Substitutions in a nanobody designed against NADH dehydrogenase assembly factor 3

The target is NADH dehydrogenase [ubiquinone] 1 alpha subcomplex assembly factor 3 from Sordariomycetidae.

Target sequence: MDGSGVLLVGGEAFSWRPWGDRKSMVNPKGQWEVDTSAFNLLGLVWPRPDLLILGLGPEIRPLSPDTKRHITSLGMRVEVLDTRNAASQFNMLATERGVNDVAAALIPAGWKNE

Starting nanobody, numbered sequentially rather than by an antibody scheme: EVQLVESGGGLVQPGGSLRLSCAASGFTFEDYLMSWVRQAPGKGLEWVSYIFLGDVLINYADSVKGRFTISRDNSKNTLYLQMNSLRAEDTASYYCARLEGGGSLGGVWGQGTLVTVSS

The predicted pose of the binder on its target:
Amino acid sequence: MDGSGVLLVGGEAFSWRPWGDRKSMVNPKGQWEVDTSAFNLLGLVWPRPDLLILGLGPEIRPLSPDTKRHITSLGMRVEVLDTRNAASQFNMLATERGVNDVAAALIPAGWKNE
Amino acid sequence: EVQLVESGGGLVQPGGSLRLSCAASGFTFEDYLMSWVRQAPGKGLEWVSYIFLGDVLINYADSVKGRFTISRDNSKNTLYLQMNSLRAEDTASYYCARLEGGGSLGGVWGQGTLVTVSS
Repeated sequence: MDGSGVLLVGGEAFSWRPWGDRKSMVNPKGQWEVDTSAFNLLGLVWPRPDLLILGLGPEIRPLSPDTKRHITSLGMRVEVLDTRNAASQFNMLATERGVNDVAAALIPAGWKNE
Repeated sequence: EVQLVESGGGLVQPGGSLRLSCAASGFTFEDYLMSWVRQAPGKGLEWVSYIFLGDVLINYADSVKGRFTISRDNSKNTLYLQMNSLRAEDTASYYCARLEGGGSLGGVWGQGTLVTVSS
């Protein structure tokens, strides 16, 4: 329950705690449902990345339609992976395209839903 | 209580090497991005490096790439910075930081350890 995720954008790292005080970020359909306020900083950055890579713990689950719709409304494509694979994908893409073209939002790899 | 205690600083000649350590306590060390930040005498703070998710997510400031290596040992709650090919401009107090809030310079800080690179 303790710990902090990270938001990686523009070559900077920010603390990211999308769970807030909740014990689960999974909806009744088993999908990741992340509050829209968790993405507020990404709506403010310039230049805007065209891809957001989400790493949401050790479990692979689809992203809820509402969460996906919100992210795409900010002008980004989204890929959801487990945290370790998301970090590896970000490293590769940031190296290939530059840190301004891709962002990552990662929670700790050991984070658990209740 | 969160504590970060840096050690390993000292006087070294240009081209030399030094290894800094940071002992962490009071929090779940492996669940946080950890970083090194430095402050040269009379200058502002400069981010040096960060590490997250074991060794999967590592980055360095351009000024130290290829010369410095960050690492961590989660079983010992310890962060390291291996500094090679040291230069006079690396002279600074080096701080261990746990990321909190915004930016690479944000965080909870230790008291620092002084590195002096001088002929």

All structures and binding effects described here are model predictions, not experimental findings.

The first mutant changes the binder's Gly102 to Ile and Gly103 to Ser, and the predicted consequence is weakened binding. Both CDR3 glycines lie lightly against the target strand around Phe14. The mutant cannot be placed reliably, so whether its new side chains are poorly accommodated remains uncertain.

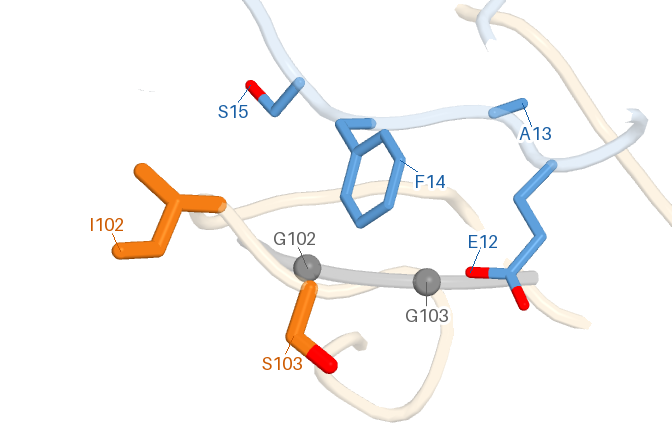
Gly102 to Ile and Gly103 to Ser beside target Glu12 to Ser15, with old side chains gray, new ones orange and target residues blue. Only one of the repeated predictions is pictured each time, with dashes for its possible hydrogen bonds; the text counts only contacts that most of the models share.

Applied together, Tyr32 to Gly, Tyr50 to Phe and Leu99 to Met are predicted to be detrimental to binding. In the baseline, Tyr32 of CDR1 hydrogen-bonds to target Asp2 and covers Asp2 to Ser4, Leu99 rests on target Ala13 and Phe14, and Tyr50 makes little contact. No dependable complex emerges. Removing the Tyr32 ring is a plausible cause, though it is not tested alone.

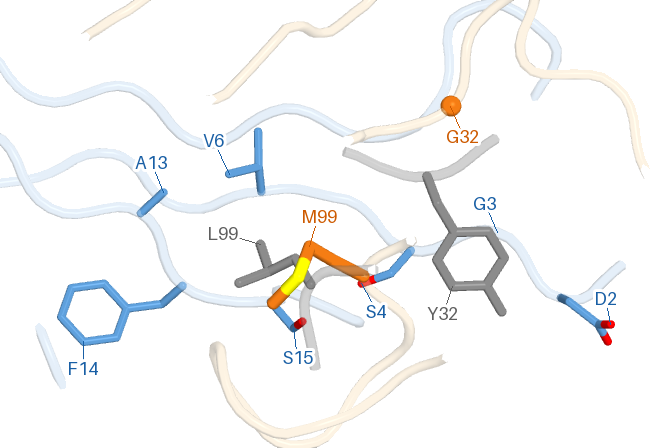
Tyr32 to Gly and Leu99 to Met near target Asp2 to Ser4 and Ala13 to Ser15.

With Phe27 to Leu and Ser104 to Arg in place, predicted binding falls. Phe27 only grazes target Asp2, whereas Ser104 hydrogen-bonds to target Glu12. Arginine could in principle pair with that acid, but the mutant's position is too uncertain to show any such pairing.

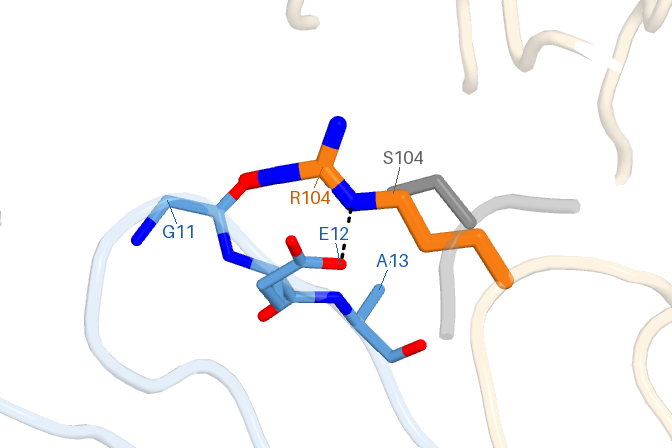
Ser104 to Arg beside target Gly11, Glu12 and Ala13.

Carrying Asp31 to Asn and Ser104 to Thr, the binder is predicted to outperform the baseline. Asn31 keeps the backbone hydrogen bond to target Ser4 and the contact with Pro108, and adds a hydrogen bond to the backbone of Asp2. The neutral amide can donate where a carboxylate cannot, and may also relieve repulsion from Asp2. Thr104 trades hydrogen bonding to target Glu12 for contact with Ala13, while the binder's Leu53 reaches target Pro108. Both substitutions enter the baseline, with their separate contributions unknown.

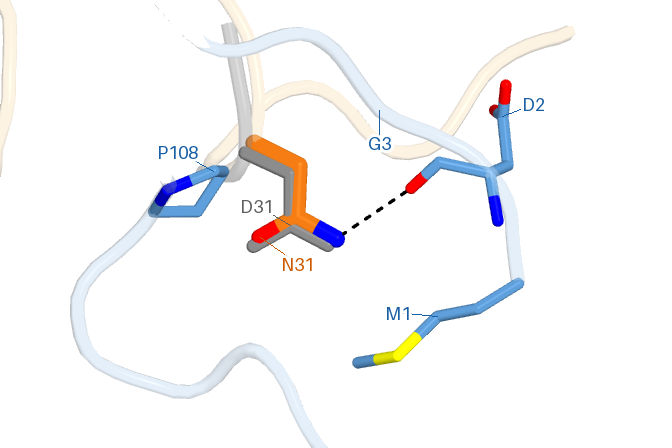
Asp31 to Asn among target Met1, Asp2, Gly3 and Pro108.

Against this new baseline, the mutant with Tyr50 to Val, Glu100 to Tyr and Gly102 to Ala loses heavily on predicted affinity. Tyr50 now rests on target Ala13, Glu100 forms a salt bridge with target Arg17, and Gly102 brushes Phe14. Shortening the first and neutralizing the second could both be costly, although no trustworthy arrangement is obtained to confirm it.

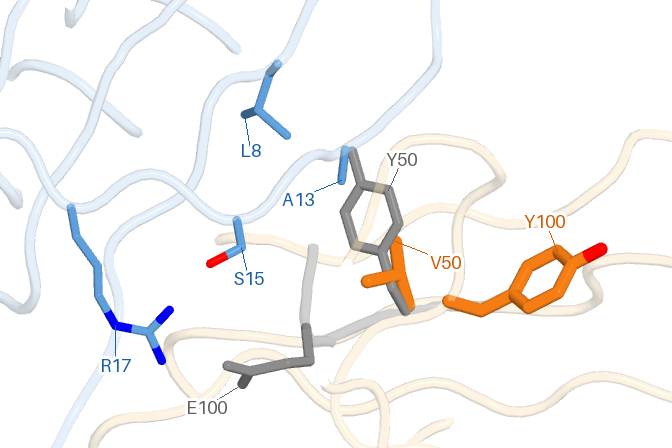
Glu100 to Tyr and Tyr50 to Val, laid onto the earlier design's pose, with target Leu8, Ala13, Ser15 and Arg17.

Grafting Asn31 to Ile and Leu57 to Val onto the baseline greatly loosens its predicted grip. Isoleucine has no amide to offer the backbone of target Asp2, and valine has less reach than the CDR2 leucine lying against target Leu8 and Ala87. These explanations are tentative, since the binding mode is unresolved.

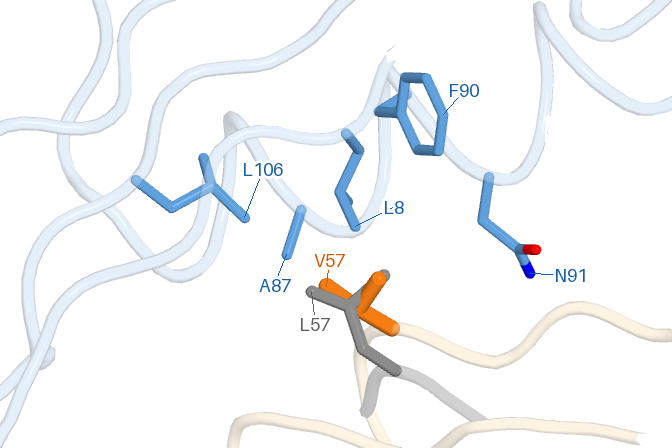
Leu57 to Val facing target Leu8, Ala87, Phe90, Asn91 and Leu106.

The predicted consequence of Leu57 to Asn with Gly101 to Val is much weaker binding, again without a credible placement. Asparagine would bring a polar group to the nonpolar patch at target Leu8 and Ala87. Valine's branching might also disturb the backbone hydrogen bond between Gly101 and target Ser15.

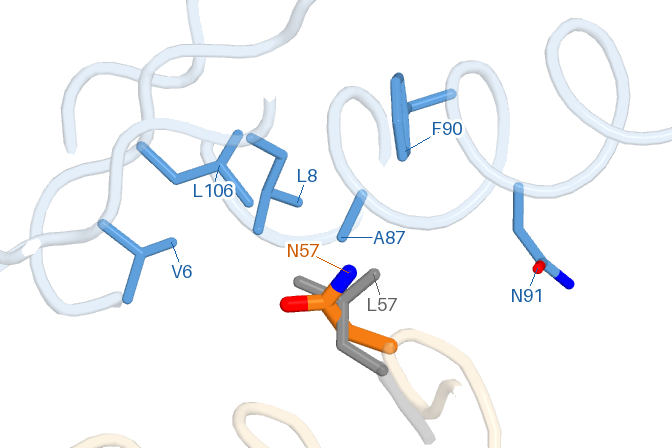
Leu57 to Asn facing target Val6, Leu8, Ala87 and Leu106.

Applied to the baseline, Tyr32 to Asn and Thr104 to Ile are predicted to be strongly detrimental. Asparagine can hydrogen-bond but is unlikely to match the ring's coverage of target Asp2 to Ser4, and isoleucine adds bulk where Thr104 meets target Ala13. The modelled complex is too doubtful to separate these effects.

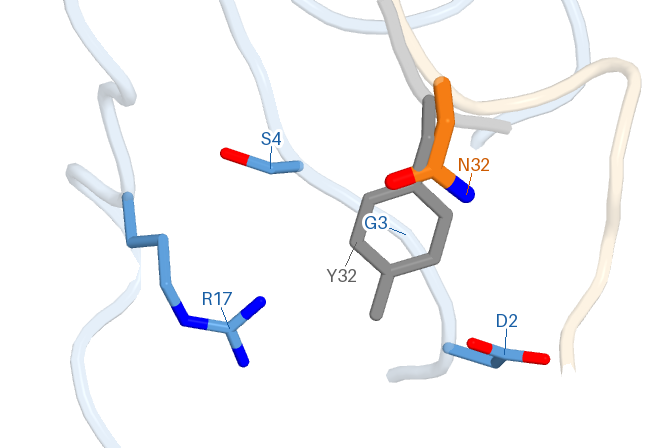
Tyr32 to Asn near target Asp2, Gly3, Ser4 and Arg17.

With Gly101 to Ser, Gly102 to Ile and Gly103 to Ser in place, predicted binding rises sharply. CDR3 shifts along the target strand, and the backbone hydrogen bond to Ser15 passes from position 101 to Glu100, which also bonds to that serine through a side-chain interaction. Ser101 lies against target Phe14, and Ile102 covers Glu12 and Ala13 while pairing with the Ala13 backbone. Ser103 remains peripheral, and Leu99 loses its contacts with Ala13 and Phe14. Replacing flexible glycines probably favors an extended, strand-like loop. The substitutions at 102 and 103 fared poorly in the first mutant, so their value appears to depend on Ser101, on Asn31 and Thr104, or on both. All three are carried forward.

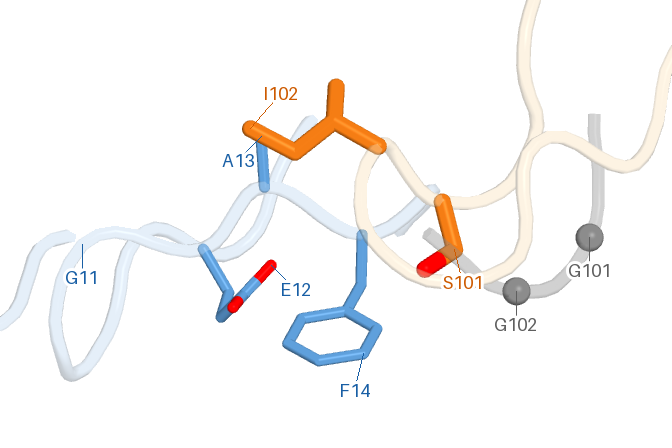
Gly102 to Ile and Gly101 to Ser along target Gly11 to Phe14, with the old binder laid onto the new pose.

Bearing Val56 to Leu and Ser103 to Ala, the binder is expected to outperform that baseline. Leu56 keeps its backbone hydrogen bond to target Asn91 but contacts Arg84 instead of Ala87 on the same helix, as its longer side chain may allow. Ala103 settles against target Glu12 and hydrogen-bonds to it through the backbone. The binder's Phe52 and Leu57 gain contact with target Gly5 and Leu106, respectively, though Leu53 leaves Ala109. The fit seems closer in both loops, and both substitutions are retained.

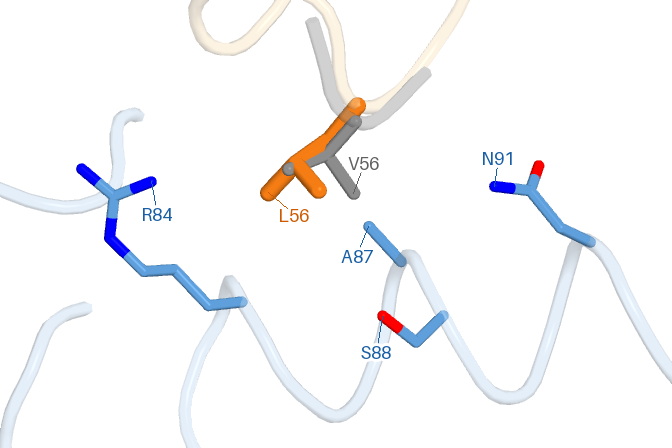
Val56 to Leu beside target Arg84, Ala87, Ser88 and Asn91.

The mutant combining Asn31 to Arg, Leu53 to Ala and Ile102 to Arg loses by a wide margin on predicted affinity. Arg31 preserves the hydrogen bonds to target Asp2 and Ser4 but moves from Pro108 to Gly3. Ala53 also loses Pro108 and scarcely reaches Thr83. Arg102 keeps the backbone pairing and bonds to the target's Gly11 backbone, but gives up isoleucine's packing against Glu12 and Ala13. With Leu57 also leaving target Ala87 and Leu106, lost nonpolar contact is the likely cost.

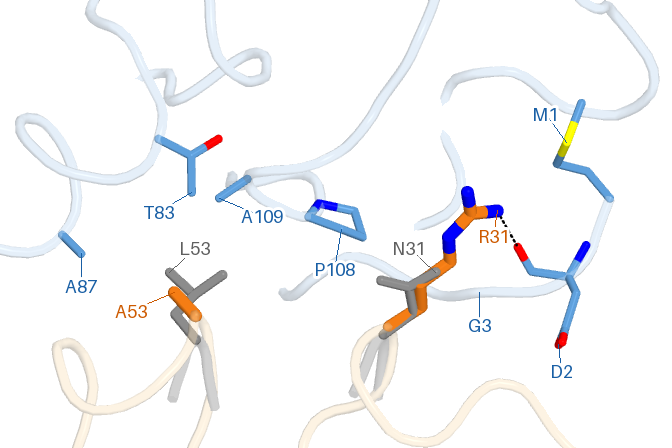
Asn31 to Arg and Leu53 to Ala near target Asp2, Gly3, Thr83 and Pro108.

Grafting Tyr32 to Arg and Leu56 to Ile onto the baseline substantially loosens its modelled grip. Ile56 retains its contacts and adds target Ala87, so suspicion falls on Arg32. It still meets target Gly3 and Ser4, but loses tyrosine's hydrogen bonds and puts a positive charge near target Arg17. The binder's Thr28 also loses its packing against Asp2, and Asn31 its bond to that residue.

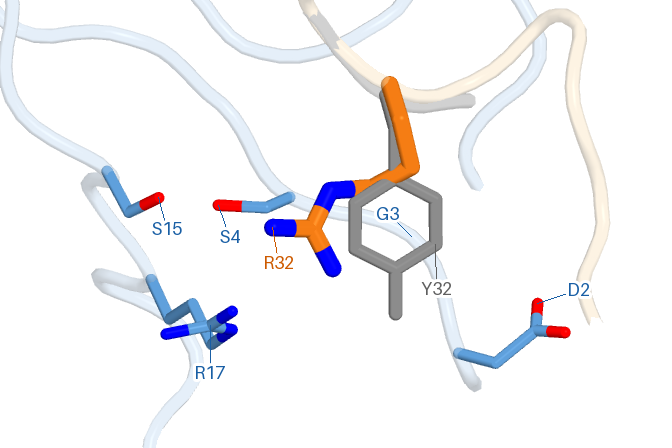
Tyr32 to Arg near target Asp2, Gly3, Ser4 and Arg17.

The predicted consequence of Asn31 to Asp with Ala103 to Gly is greatly weakened binding, with no reliable docking. Aspartate cannot donate to the backbone of target Asp2, and glycine removes the methyl group beside target Glu12. Both residues are present in the starting design, so the penalty may reflect how much the remodelled interface depends on their replacements.

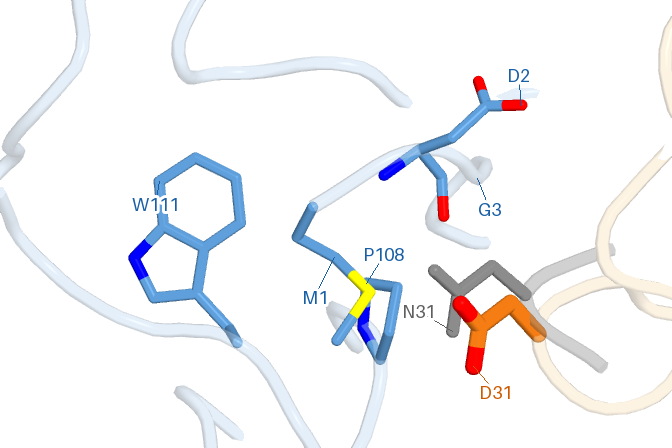
Asn31 to Asp among target Met1, Asp2, Gly3 and Pro108.

Applied to this binder, Leu57 to Val and Ser101 to Asn are predicted to be detrimental. Asn101 contacts target Phe14 just as serine does, but Val57 only skims target Leu8, Ala87 and Leu106. Leu53 picks up Leu106, while Ala103 loses its packing against Glu12. The contacts suggest that valine is too short for this patch.

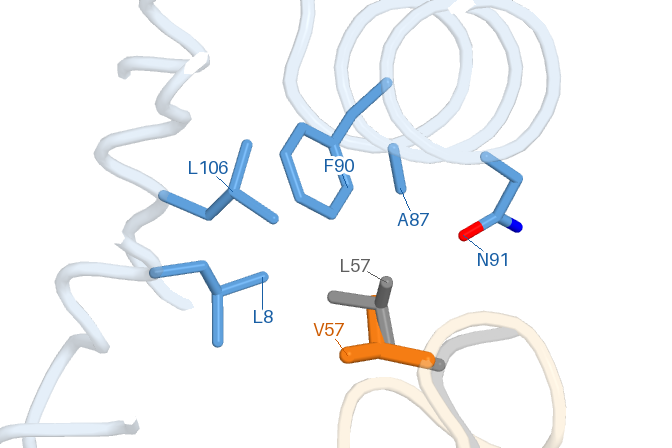
Leu57 to Val facing target Leu8, Ala87, Phe90, Asn91 and Leu106.

With Phe52 to Trp, Leu53 to Asn and Leu56 to Thr in place, predicted binding falls steeply. Trp52 extends to target Thr83, Leu106 and Ile107 and bonds to the Ser4 backbone. Asn53 leaves Thr83 and bonds to the Ala109 backbone. Thr56 exchanges its bond to Asn91 for one to Arg84, which also forms a salt bridge with the binder's Asp55. However, Leu57 loses target Ala87 and Leu106, and Asn31 loses Pro108. The added contacts alone would not suggest this outcome, but new polar bonds may not repay the displaced packing.

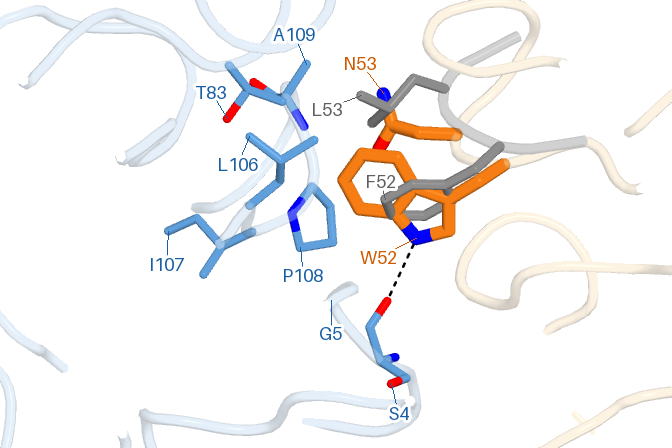
Phe52 to Trp and Leu53 to Asn among target Ser4, Gly5, Thr83 and Leu106 to Ala109.

Given Asn31 to Gln and Glu100 to Tyr, the binder is predicted to underperform the baseline badly. Both positions keep their backbone pairing. The longer Gln31 touches target Gly3 but no longer bonds to Asp2, while Tyr100 forfeits the additional hydrogen bond to target Ser15 and the salt bridge to Arg17. Backbone pairing alone thus seems insufficient here.

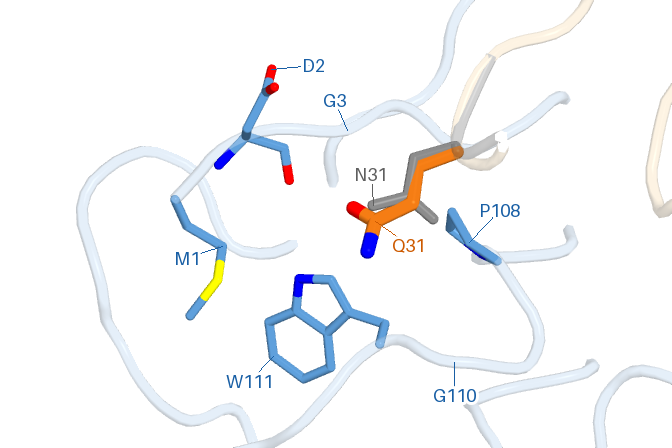
Asn31 to Gln near target Asp2, Gly3, Pro108 and Trp111.

Against the baseline, the mutant with Tyr32 to His, Leu57 to Phe and Ile102 to Leu loses decisively on predicted affinity. Histidine may fall short of tyrosine's bonds to target Asp2 and Gly3, phenylalanine may crowd the Leu8 patch, and leucine lacks the beta-branching that suits strand pairing with Ala13. Without a convincing modelled complex, these remain conjectures.

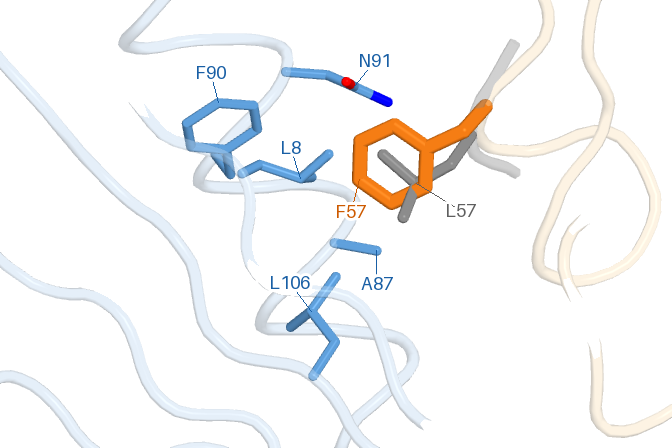
Leu57 to Phe facing target Leu8, Ala87, Phe90, Asn91 and Leu106.

The best design overall is therefore the tenth mutant, which carries Asn31, Leu56, Ser101, Ile102, Ala103 and Thr104. Its interface is modelled with confidence, and it is predicted to bind far better than the starting nanobody.

Final sequence: EVQLVESGGGLVQPGGSLRLSCAASGFTFENYLMSWVRQAPGKGLEWVSYIFLGDLLINYADSVKGRFTISRDNSKNTLYLQMNSLRAEDTASYYCARLESIATLGGVWGQGTLVTVSS

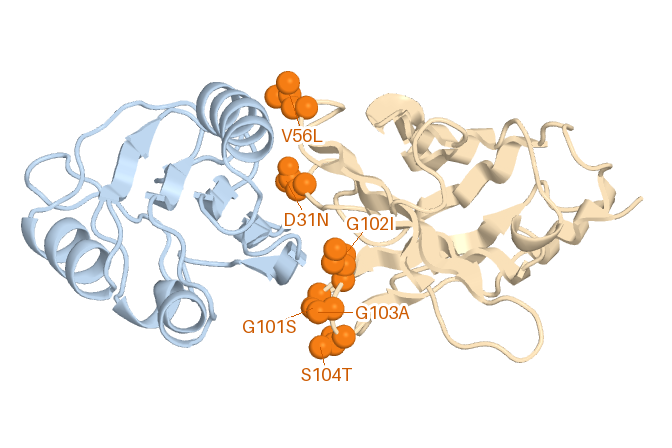
The final complex, with the target pale blue, the binder pale orange and side chains that differ from the start as orange spheres.

The predictions favor a binder that engages three regions of this target, although no substitution is tested alone. At target Asp2 to Ser4, they favor a short neutral donor, Asn31, beside the ring and hydroxyl of Tyr32, supported by Thr28. Across the surface formed by target Val6, Leu8, Leu106, Pro108 and the helix from Thr83 to Asn91, they favor nonpolar side chains: Leu33, Phe52 and leucines at 53, 56 and 57. Along target Glu12 to Ser15, they favor a CDR3 paired through its backbone, with Ser101, a branched Ile102, a small Ala103 and an acidic Glu100 reaching Arg17. They argue against replacing Tyr32, especially with a positive charge near Arg17, removing the acid at 100, shortening or enlarging Leu57, and trading nonpolar packing for additional polar contacts.